The site on this bacterial DUF433 domain-containing protein is a chemically mixed one. Aspartate and glutamate side chains lie among small polar residues and hydrophobic groups, mostly on helices and partly in loops. An antibody Fv has to cover that surface while making up for the water it strips from the polar atoms.

Target sequence: MESLLQRITIDPDICHGKPTIRGLRYPVENMLELLASGMTIDELIVDYPDLEKEDFLACLEYAAKLTQIKSIYKFAS

Starting Fv: VH: EVQLVESGGGLIQPGGSLRLSCAASGLTISKYNMSWVRQAPGKGLEWVSVLYGSGRTYYAGSVKGRFTISRDNSKNTLYLQMNSLRAEDTAVYYCARTKGASQLIVWGQGTTVTVSS VL: DIQMTQSPSSLSASVGDRVTITCRASQSVSMFFNWYQQKPGKAPKLLIYAADSLQSGVPSRFSGSGSGTDFTLTISSLQPEDFATYYCQQFSSSGTLTFGPGTKVDIK

Co-folded model of the target and the binder:
């Protein structure tokens, strides 16, 4: 299946080059912070009607990829 | 038109209790995150609490354990139960609709709480 | 804990002036950074969200910028209705919000 990561954009003119959703001024890090604060995707779609469920899943997939830094285990003494 | 109207403020002695109400029209409170923000006389804004549509709550450290945010969906009304009141709780209290967790996009007119012996 | 400062605490300006208000956080904060306007005896009003995005119905003379620790609100040409106090505000994923102490803008 094609990755939802295609929804993640990096444009130096948008949000200081931070990862954003589909070229919109929604930084991935901010969407992840809203999820971490305990908002559900259903609640987020009500507040952000220009976003959809797949956008938040894309943010989660992006974060999941970032947590796959296996080299951290190699630095543990 | 969305309106938020606070009530229940007044004069109370230290150690006392008050319940503030925020009646909403033009929006369904249970769908959204709702916050209380206060402003002491001549001072800046201070966030107090938030109630998420899901029921999750957060409190500022200065009020945690003393204040309880809640709602009654049948009355479309947000509440702030304030116990063990102190002089530093003296303020105008605003309710606000919170977009996401960060944006206070609709505000009420405020209700005044004075805590004085 | 994140502490917020605003500079200046107050200013006097003439209609037509360019006004710049700065806010500094004690440590780096996310782009969930907002600006509010409050007129005497009134509730605050959201002006800028996400550091640089204009809230619906807010005049284009207002703009925001910044990231990390330093954020700026600019009024390109001050109007009589802009005399107010301005607050910055940040959000933490711990669920808490913090306002700056405010900047009062008075007519000269």

Residues are numbered sequentially along each chain, not by an antibody scheme, and binder residues are labelled heavy or light. All structures and binding outcomes here are computed, not measured. Each mutant is built on the template, the best design so far, and compared with it.

## Mutant 1: heavy Y52T and heavy G100P

Heavy Y52, in CDR-H2, hydrogen-bonds to target S37 and lies against S37 and M39. Heavy G100, in CDR-H3, makes a backbone hydrogen bond to target D47.

Computationally, this mutant binds far less favorably than the template. No reliable pose emerges. Threonine lacks the tyrosine's reach, and proline has no amide hydrogen to offer a carboxylate, so either mutation could be responsible.

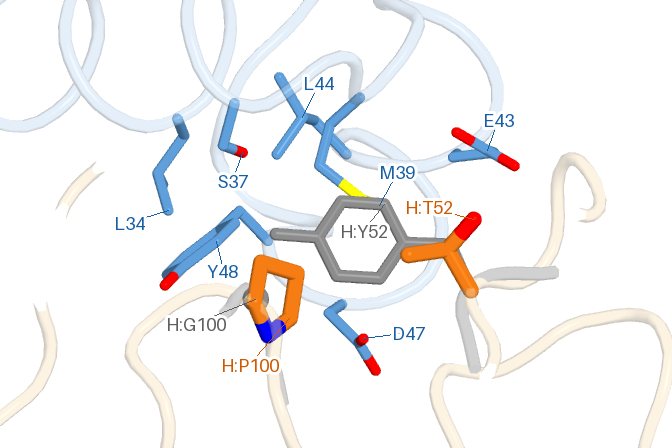
Heavy Y52T and G100P near target S37, M39 and D47, with old side chains gray, new ones orange and target residues blue. Dashes in these pictures mark polar contacts in a single prediction; the discussion ignores those that don't recur across predictions.

## Mutant 2: light S93T

Light S93, in CDR-L3, rests against target E33. In the S93T mutant, predicted recognition of the target is intact.

Threonine keeps that contact, suggesting room for an extra methyl group. A salt bridge between light D52 and target R25 disappears at no evident cost. The template is unchanged.

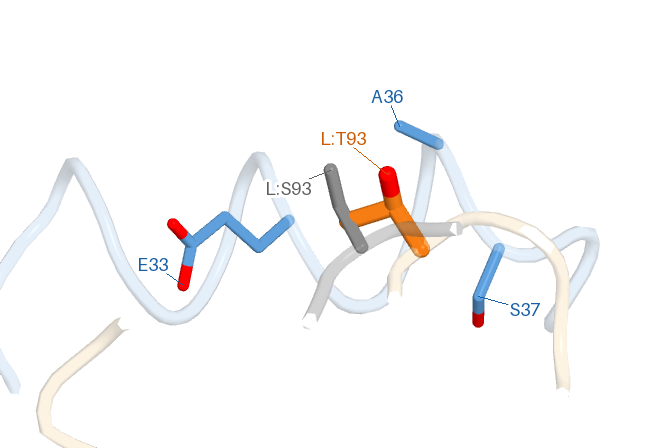
Light S93T beside target E33, A36 and S37.

## Mutant 3: heavy Y32D

Heavy Y32, in CDR-H1, covers target V46. Given Y32D, the mutant is expected to fall far short of the template in binding.

The complex cannot be modelled with confidence. Aspartate probably both uncovers the valine and brings a negative charge too near target D47.

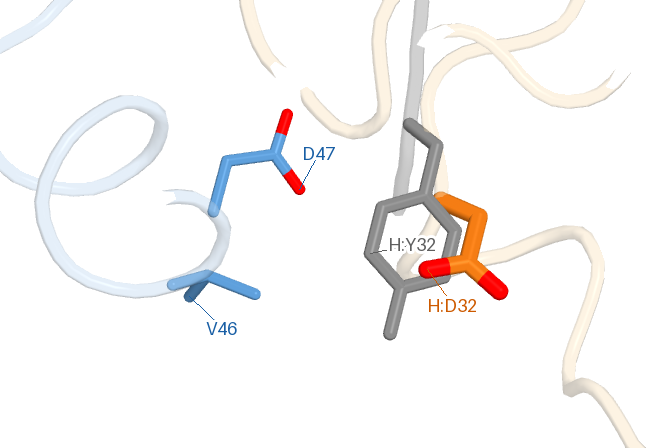
Heavy Y32D beside target V46 and D47.

## Mutant 4: light M31F

Light M31, in CDR-L1, only grazes target H16, K18, P27, E29 and N30. Computationally, the binder carrying M31F binds comparably to the template.

The ring settles against target P27. Aromatic rings often pair well with proline, but this contact may be too peripheral to matter, and the mutation is not kept.

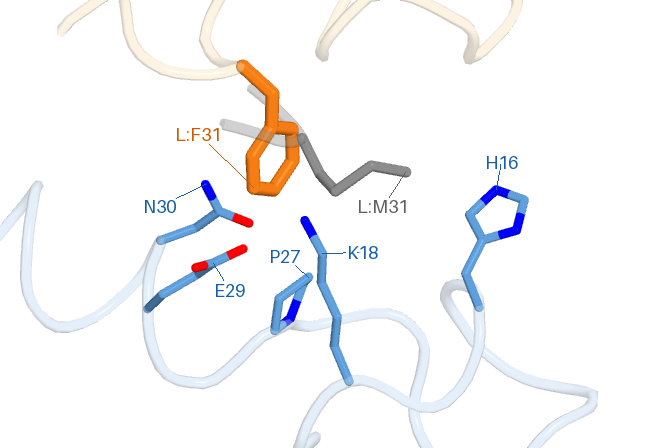
Light M31F among target H16, K18, P27, E29 and N30.

## Mutant 5: light S53W

Light S53, in CDR-L2, has marginal contact with target R25. In the S53W mutant, modelled recognition is essentially unchanged.

The indole lies against the arginine, so the bulk fits, but covering a flexible, probably exposed side chain seems to earn little. Serine stays.

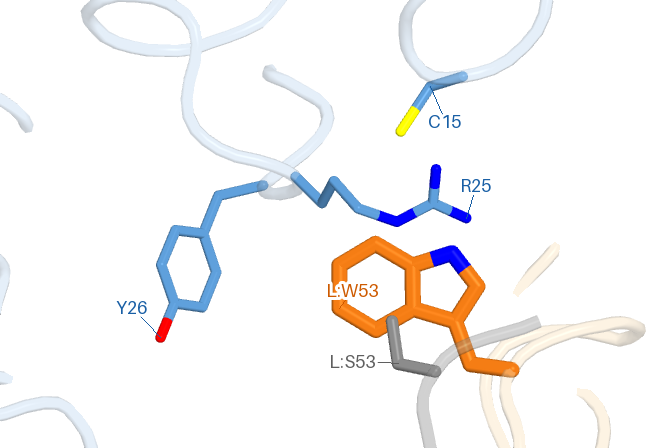
Light S53W near target C15, R25 and Y26.

## Mutant 6: heavy Y58L and light F32V

Heavy Y58, in CDR-H2, hydrogen-bonds to the backbone of target S37. Light F32, in CDR-L1, sits against target N30 and L34. Given both mutations, the mutant is expected to fall short of the template in binding.

Leucine makes no lasting contact, and valine touches target N30 and E33 but not L34. Heavy Y52 also loses its hydrogen bond to target S37, while light S30 trades its hydrogen bond to target E33 for simple contact. Lost polar bonds and reduced hydrophobic cover are both plausible causes, and this pair cannot separate them.

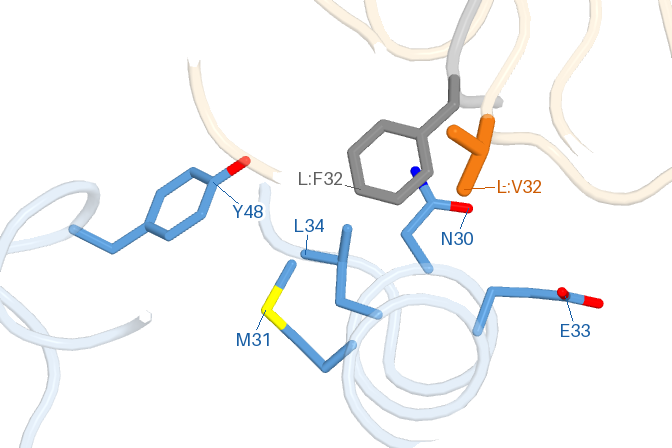
Light F32V near target N30, E33 and L34.

## Mutant 7: heavy Y52I and heavy K99N

Heavy Y52 spans target S37 and M39, hydrogen-bonding to the serine. Heavy K99, in CDR-H3, runs along target D47 and Y48. Computationally, the double mutant binds much less favorably than the template.

Its placement on the target is uncertain. Isoleucine offers neither ring nor hydroxyl, and asparagine removes a long, positive side chain from beside an aspartate. Either loss could matter.

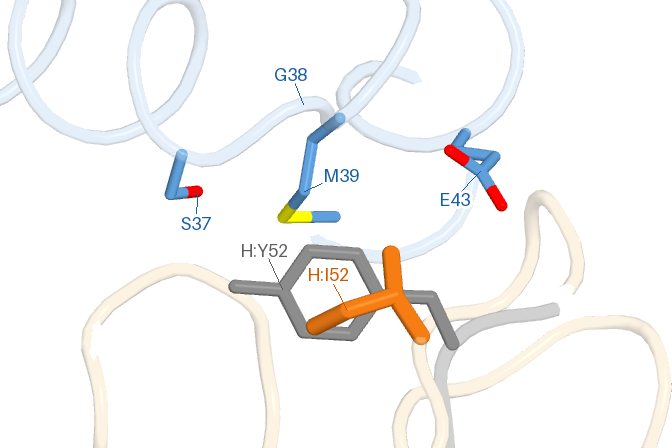
Heavy Y52I, with the mutant overlaid on the template's pose, near target S37, G38, M39 and E43.

## Mutant 8: heavy Y52N

Here heavy Y52, the partner of target S37 and M39, changes alone. In the Y52N mutant, predicted recognition is poorer.

Asparagine merely brushes target G38 and E43. It can form hydrogen bonds, but appears too short to replace the tyrosine's contacts. Together with the threonine and isoleucine mutants, this suggests that the position needs the reach and surface of a ring.

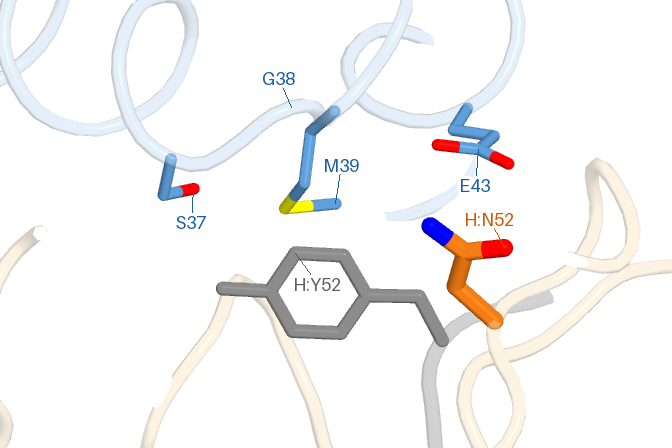
Heavy Y52N near target S37, G38, M39 and E43.

## Mutant 9: heavy R56K

Heavy R56, in CDR-H2, lies over target G38. Given R56K, the mutant is expected to equal the template in binding.

Lysine covers the same glycine. The contact probably depends on the aliphatic stem that both residues share, rather than on the guanidinium group. The mutation is not carried forward.

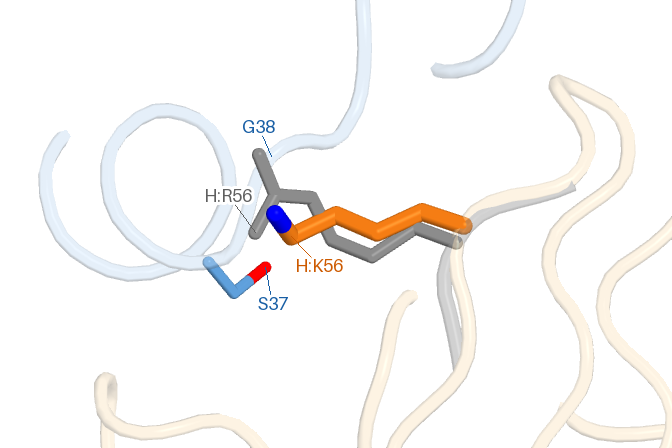
Heavy R56K beside target S37 and G38.

## Mutant 10: heavy S54K and heavy Y58H

In CDR-H2, heavy S54 hydrogen-bonds through its backbone to target E43, and heavy Y58 bonds to the backbone of target S37. Computationally, the binder carrying S54K and Y58H binds more favorably than the template, and it becomes the new template.

Lysine retains the backbone bond and lays its side chain along target T40 and E43, while histidine preserves the bond to S37. Light S93 gains a backbone-to-backbone hydrogen bond with target S37, and heavy R56 eases off target G38. A positive charge should suit this acidic patch, although no lysine salt bridge appears and neither mutation can be credited alone.

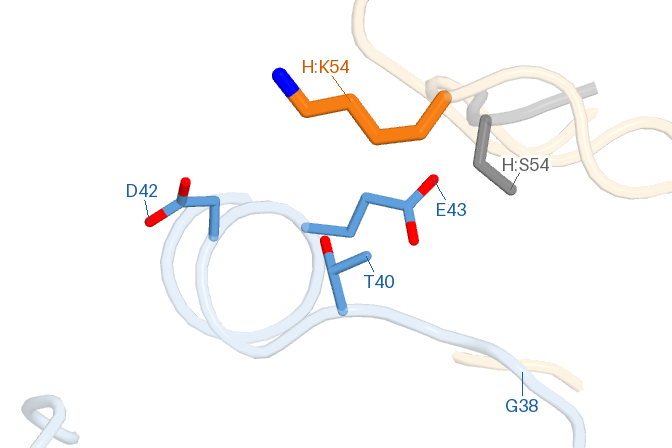
Heavy S54K near target T40, D42 and E43.

## Mutant 11: heavy R56L and light F32H

Heavy R56 now only skims target S37 and G38, while light F32 still rests on target N30 and L34. In the mutant with R56L and F32H, predicted recognition is better, and both mutations enter the template.

Leucine restores contact with target G38. Histidine keeps the phenylalanine's partners, adds contact with target E33 and hydrogen-bonds to the backbone of target N30. A polar ring plausibly suits this boundary between hydrophobic and acidic surface, though the leucine may share in the gain.

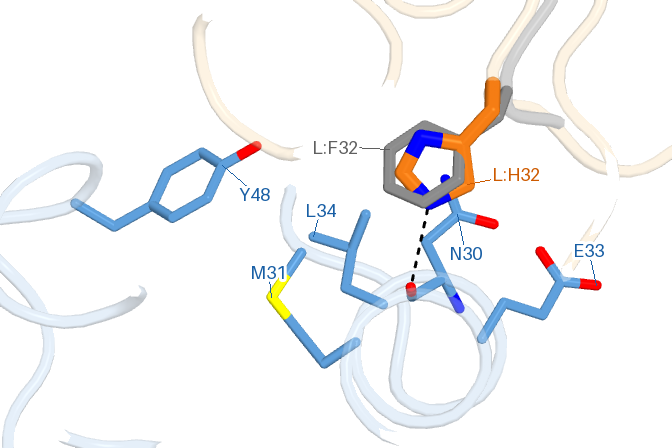
Light F32H near target N30, E33 and L34.

## Mutant 12: light S30N

Light S30, in CDR-L1, began with a hydrogen bond to target E33 but hardly reaches it in the current template. Given S30N, the mutant is expected to surpass the template in binding, and it takes over that role.

The longer asparagine leans against target E33, and light H32 gains a hydrogen bond to the same glutamate. The benefit may be partly indirect, with asparagine holding the carboxylate where histidine can reach it.

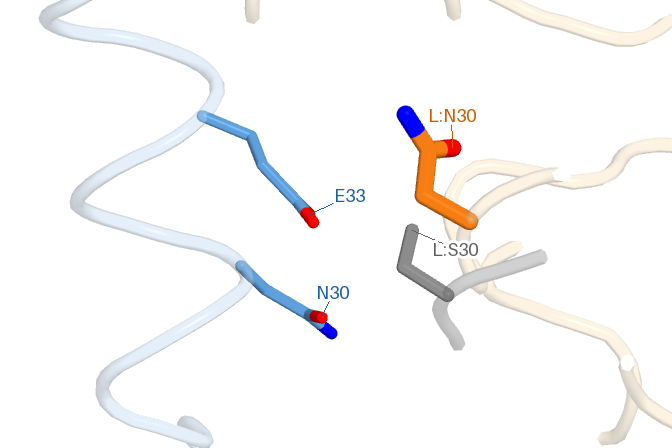
Light S30N beside target N30 and E33.

## Mutant 13: light H32R and light S93Q

Light H32 touches target N30, E33 and L34, hydrogen-bonding to the N30 backbone and to E33. Light S93 touches target E33 and pairs backbones with target S37. Computationally, this mutant binds far less favorably than the template, so neither mutation is kept.

Arginine forms a salt bridge with E33 but gives up target N30 and L34. Glutamine still touches E33, without the backbone bond to S37. Light N30 and F91 lose contact with E33, and F91 with S37 too, although heavy Y52 gains a bond to the S37 backbone. The two longer side chains may crowd this region, and the salt bridge apparently cannot compensate.

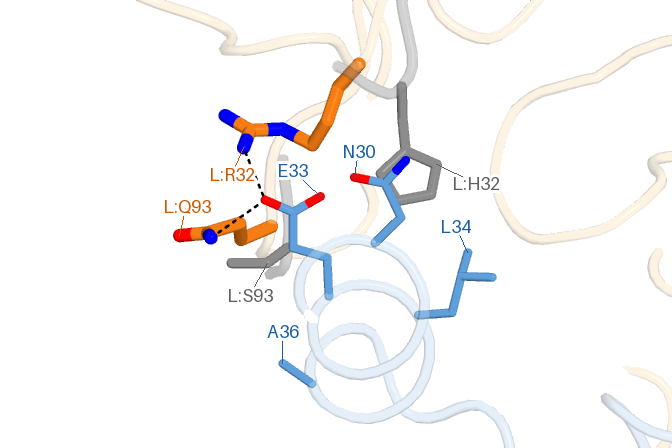
Light H32R and S93Q around target N30, E33, L34 and A36.

## Mutant 14: light H32F

This mutation restores the starting residue in place of light H32, which bonds to target E33 and the target N30 backbone and also touches L34. In the H32F mutant, modelled recognition is much poorer.

Phenylalanine still meets target N30 and L34 but cannot make the histidine's hydrogen bonds. Light N30 picks up a bond to target E33, evidently not enough. This single change isolates the value of histidine in the present template and points to its ring nitrogens as the reason.

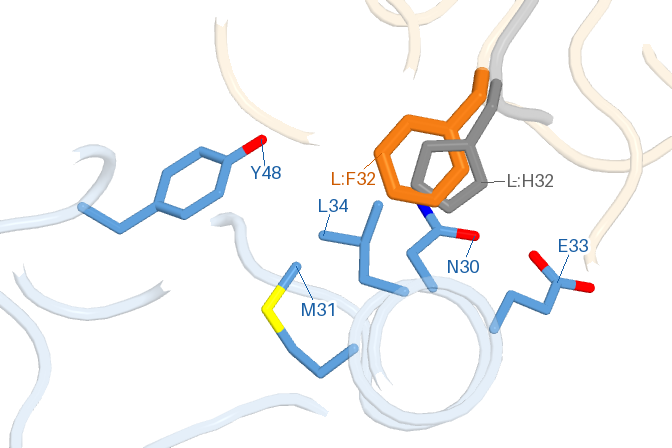
Light H32F near target N30, E33 and L34.

## Mutant 15: heavy H58Y and light H32F

Heavy H58 bonds to the target S37 backbone, and light H32 engages target N30, E33 and L34. Given both reversions, the mutant is expected to fall far short of the template in binding.

Tyrosine keeps the S37 bond, while phenylalanine again lacks the histidine's polar contacts. Light F91 leaves target L34 and light S93 loses its backbone bond to target S37, though the salt bridge from light D52 to target R25 returns. Light H32F alone already brings a large predicted loss, so little can be concluded about heavy position 58.

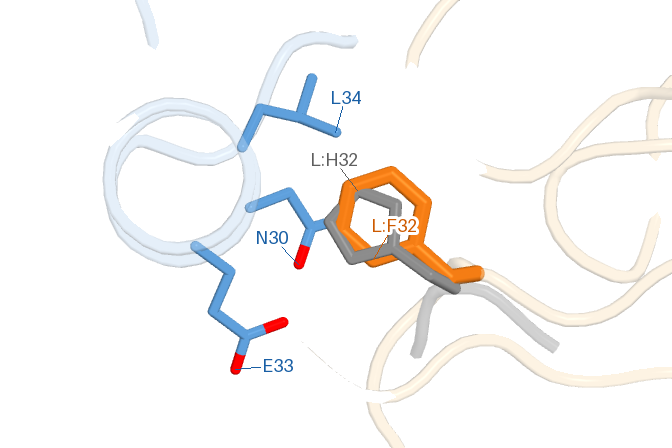
Light H32F, in the double mutant, beside target N30, E33 and L34.

## Mutant 16: heavy A101L

Heavy A101, in CDR-H3, makes only glancing contact with target L34, S37 and M39. Computationally, the binder carrying A101L binds far less favorably than the template.

No dependable pose is found. The hydrophobic neighbors would seem to suit leucine, but the space is probably too tight for it. Alanine stays.

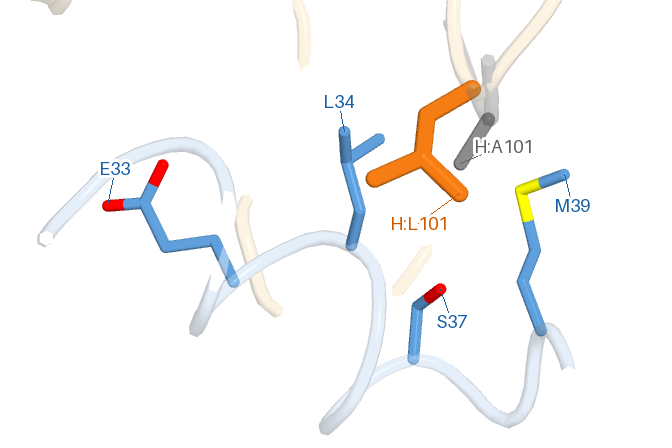
Heavy A101L near target L34, S37 and M39.

## What the target wants

The best design is mutant 12, carrying heavy S54K, R56L and Y58H with light S30N and F32H. It has a confidently modelled interface and is predicted to bind far better than the starting Fv.

Final sequence: VH: EVQLVESGGGLIQPGGSLRLSCAASGLTISKYNMSWVRQAPGKGLEWVSVLYGKGLTHYAGSVKGRFTISRDNSKNTLYLQMNSLRAEDTAVYYCARTKGASQLIVWGQGTTVTVSS VL: DIQMTQSPSSLSASVGDRVTITCRASQSVNMHFNWYQQKPGKAPKLLIYAADSLQSGVPSRFSGSGSGTDFTLTISSLQPEDFATYYCQQFSSSGTLTFGPGTKVDIK

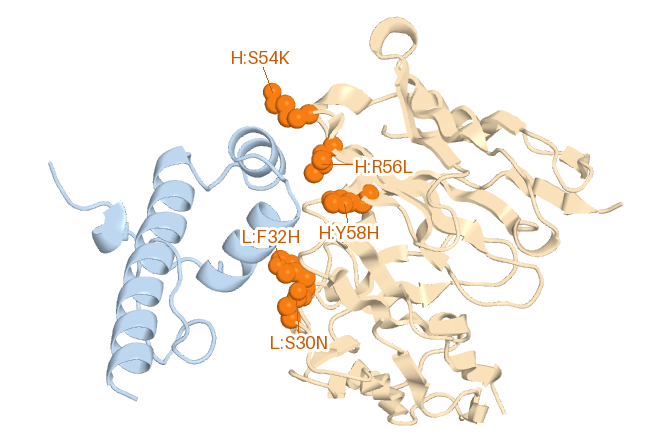
The final complex, with the target pale blue, the binder pale orange and side chains that differ from the start as orange spheres.

Around target N30, E33 and L34, the predictions favor a compact ring that can hydrogen-bond: histidine at light 32, supported by asparagine at light 30 and flanked by light F91 and a small residue at light 93. Along target S37 to M39, they favor tyrosine at heavy 52, a hydrogen-bonding ring at heavy 58 and aliphatic cover for G38 from heavy 56.

On the acidic stretch, the favored design keeps backbone bonds from heavy G53 and K54 to target E43. It surrounds target D47 with the heavy R97 salt bridge, the heavy K99 side chain and the heavy G100 backbone, while heavy Y32 covers target V46. Support for these individual residues is uneven, since several are changed only in pairs or not at all.

The predictions disfavor shortening heavy 52, placing an acid at heavy 32, enlarging heavy 101 to leucine and removing the polar atoms of the light 32 ring. Extra aromatic bulk at light 31 or 53 brings no predicted gain, and a salt bridge to target E33 is not expected to repay the loss of close fit around it.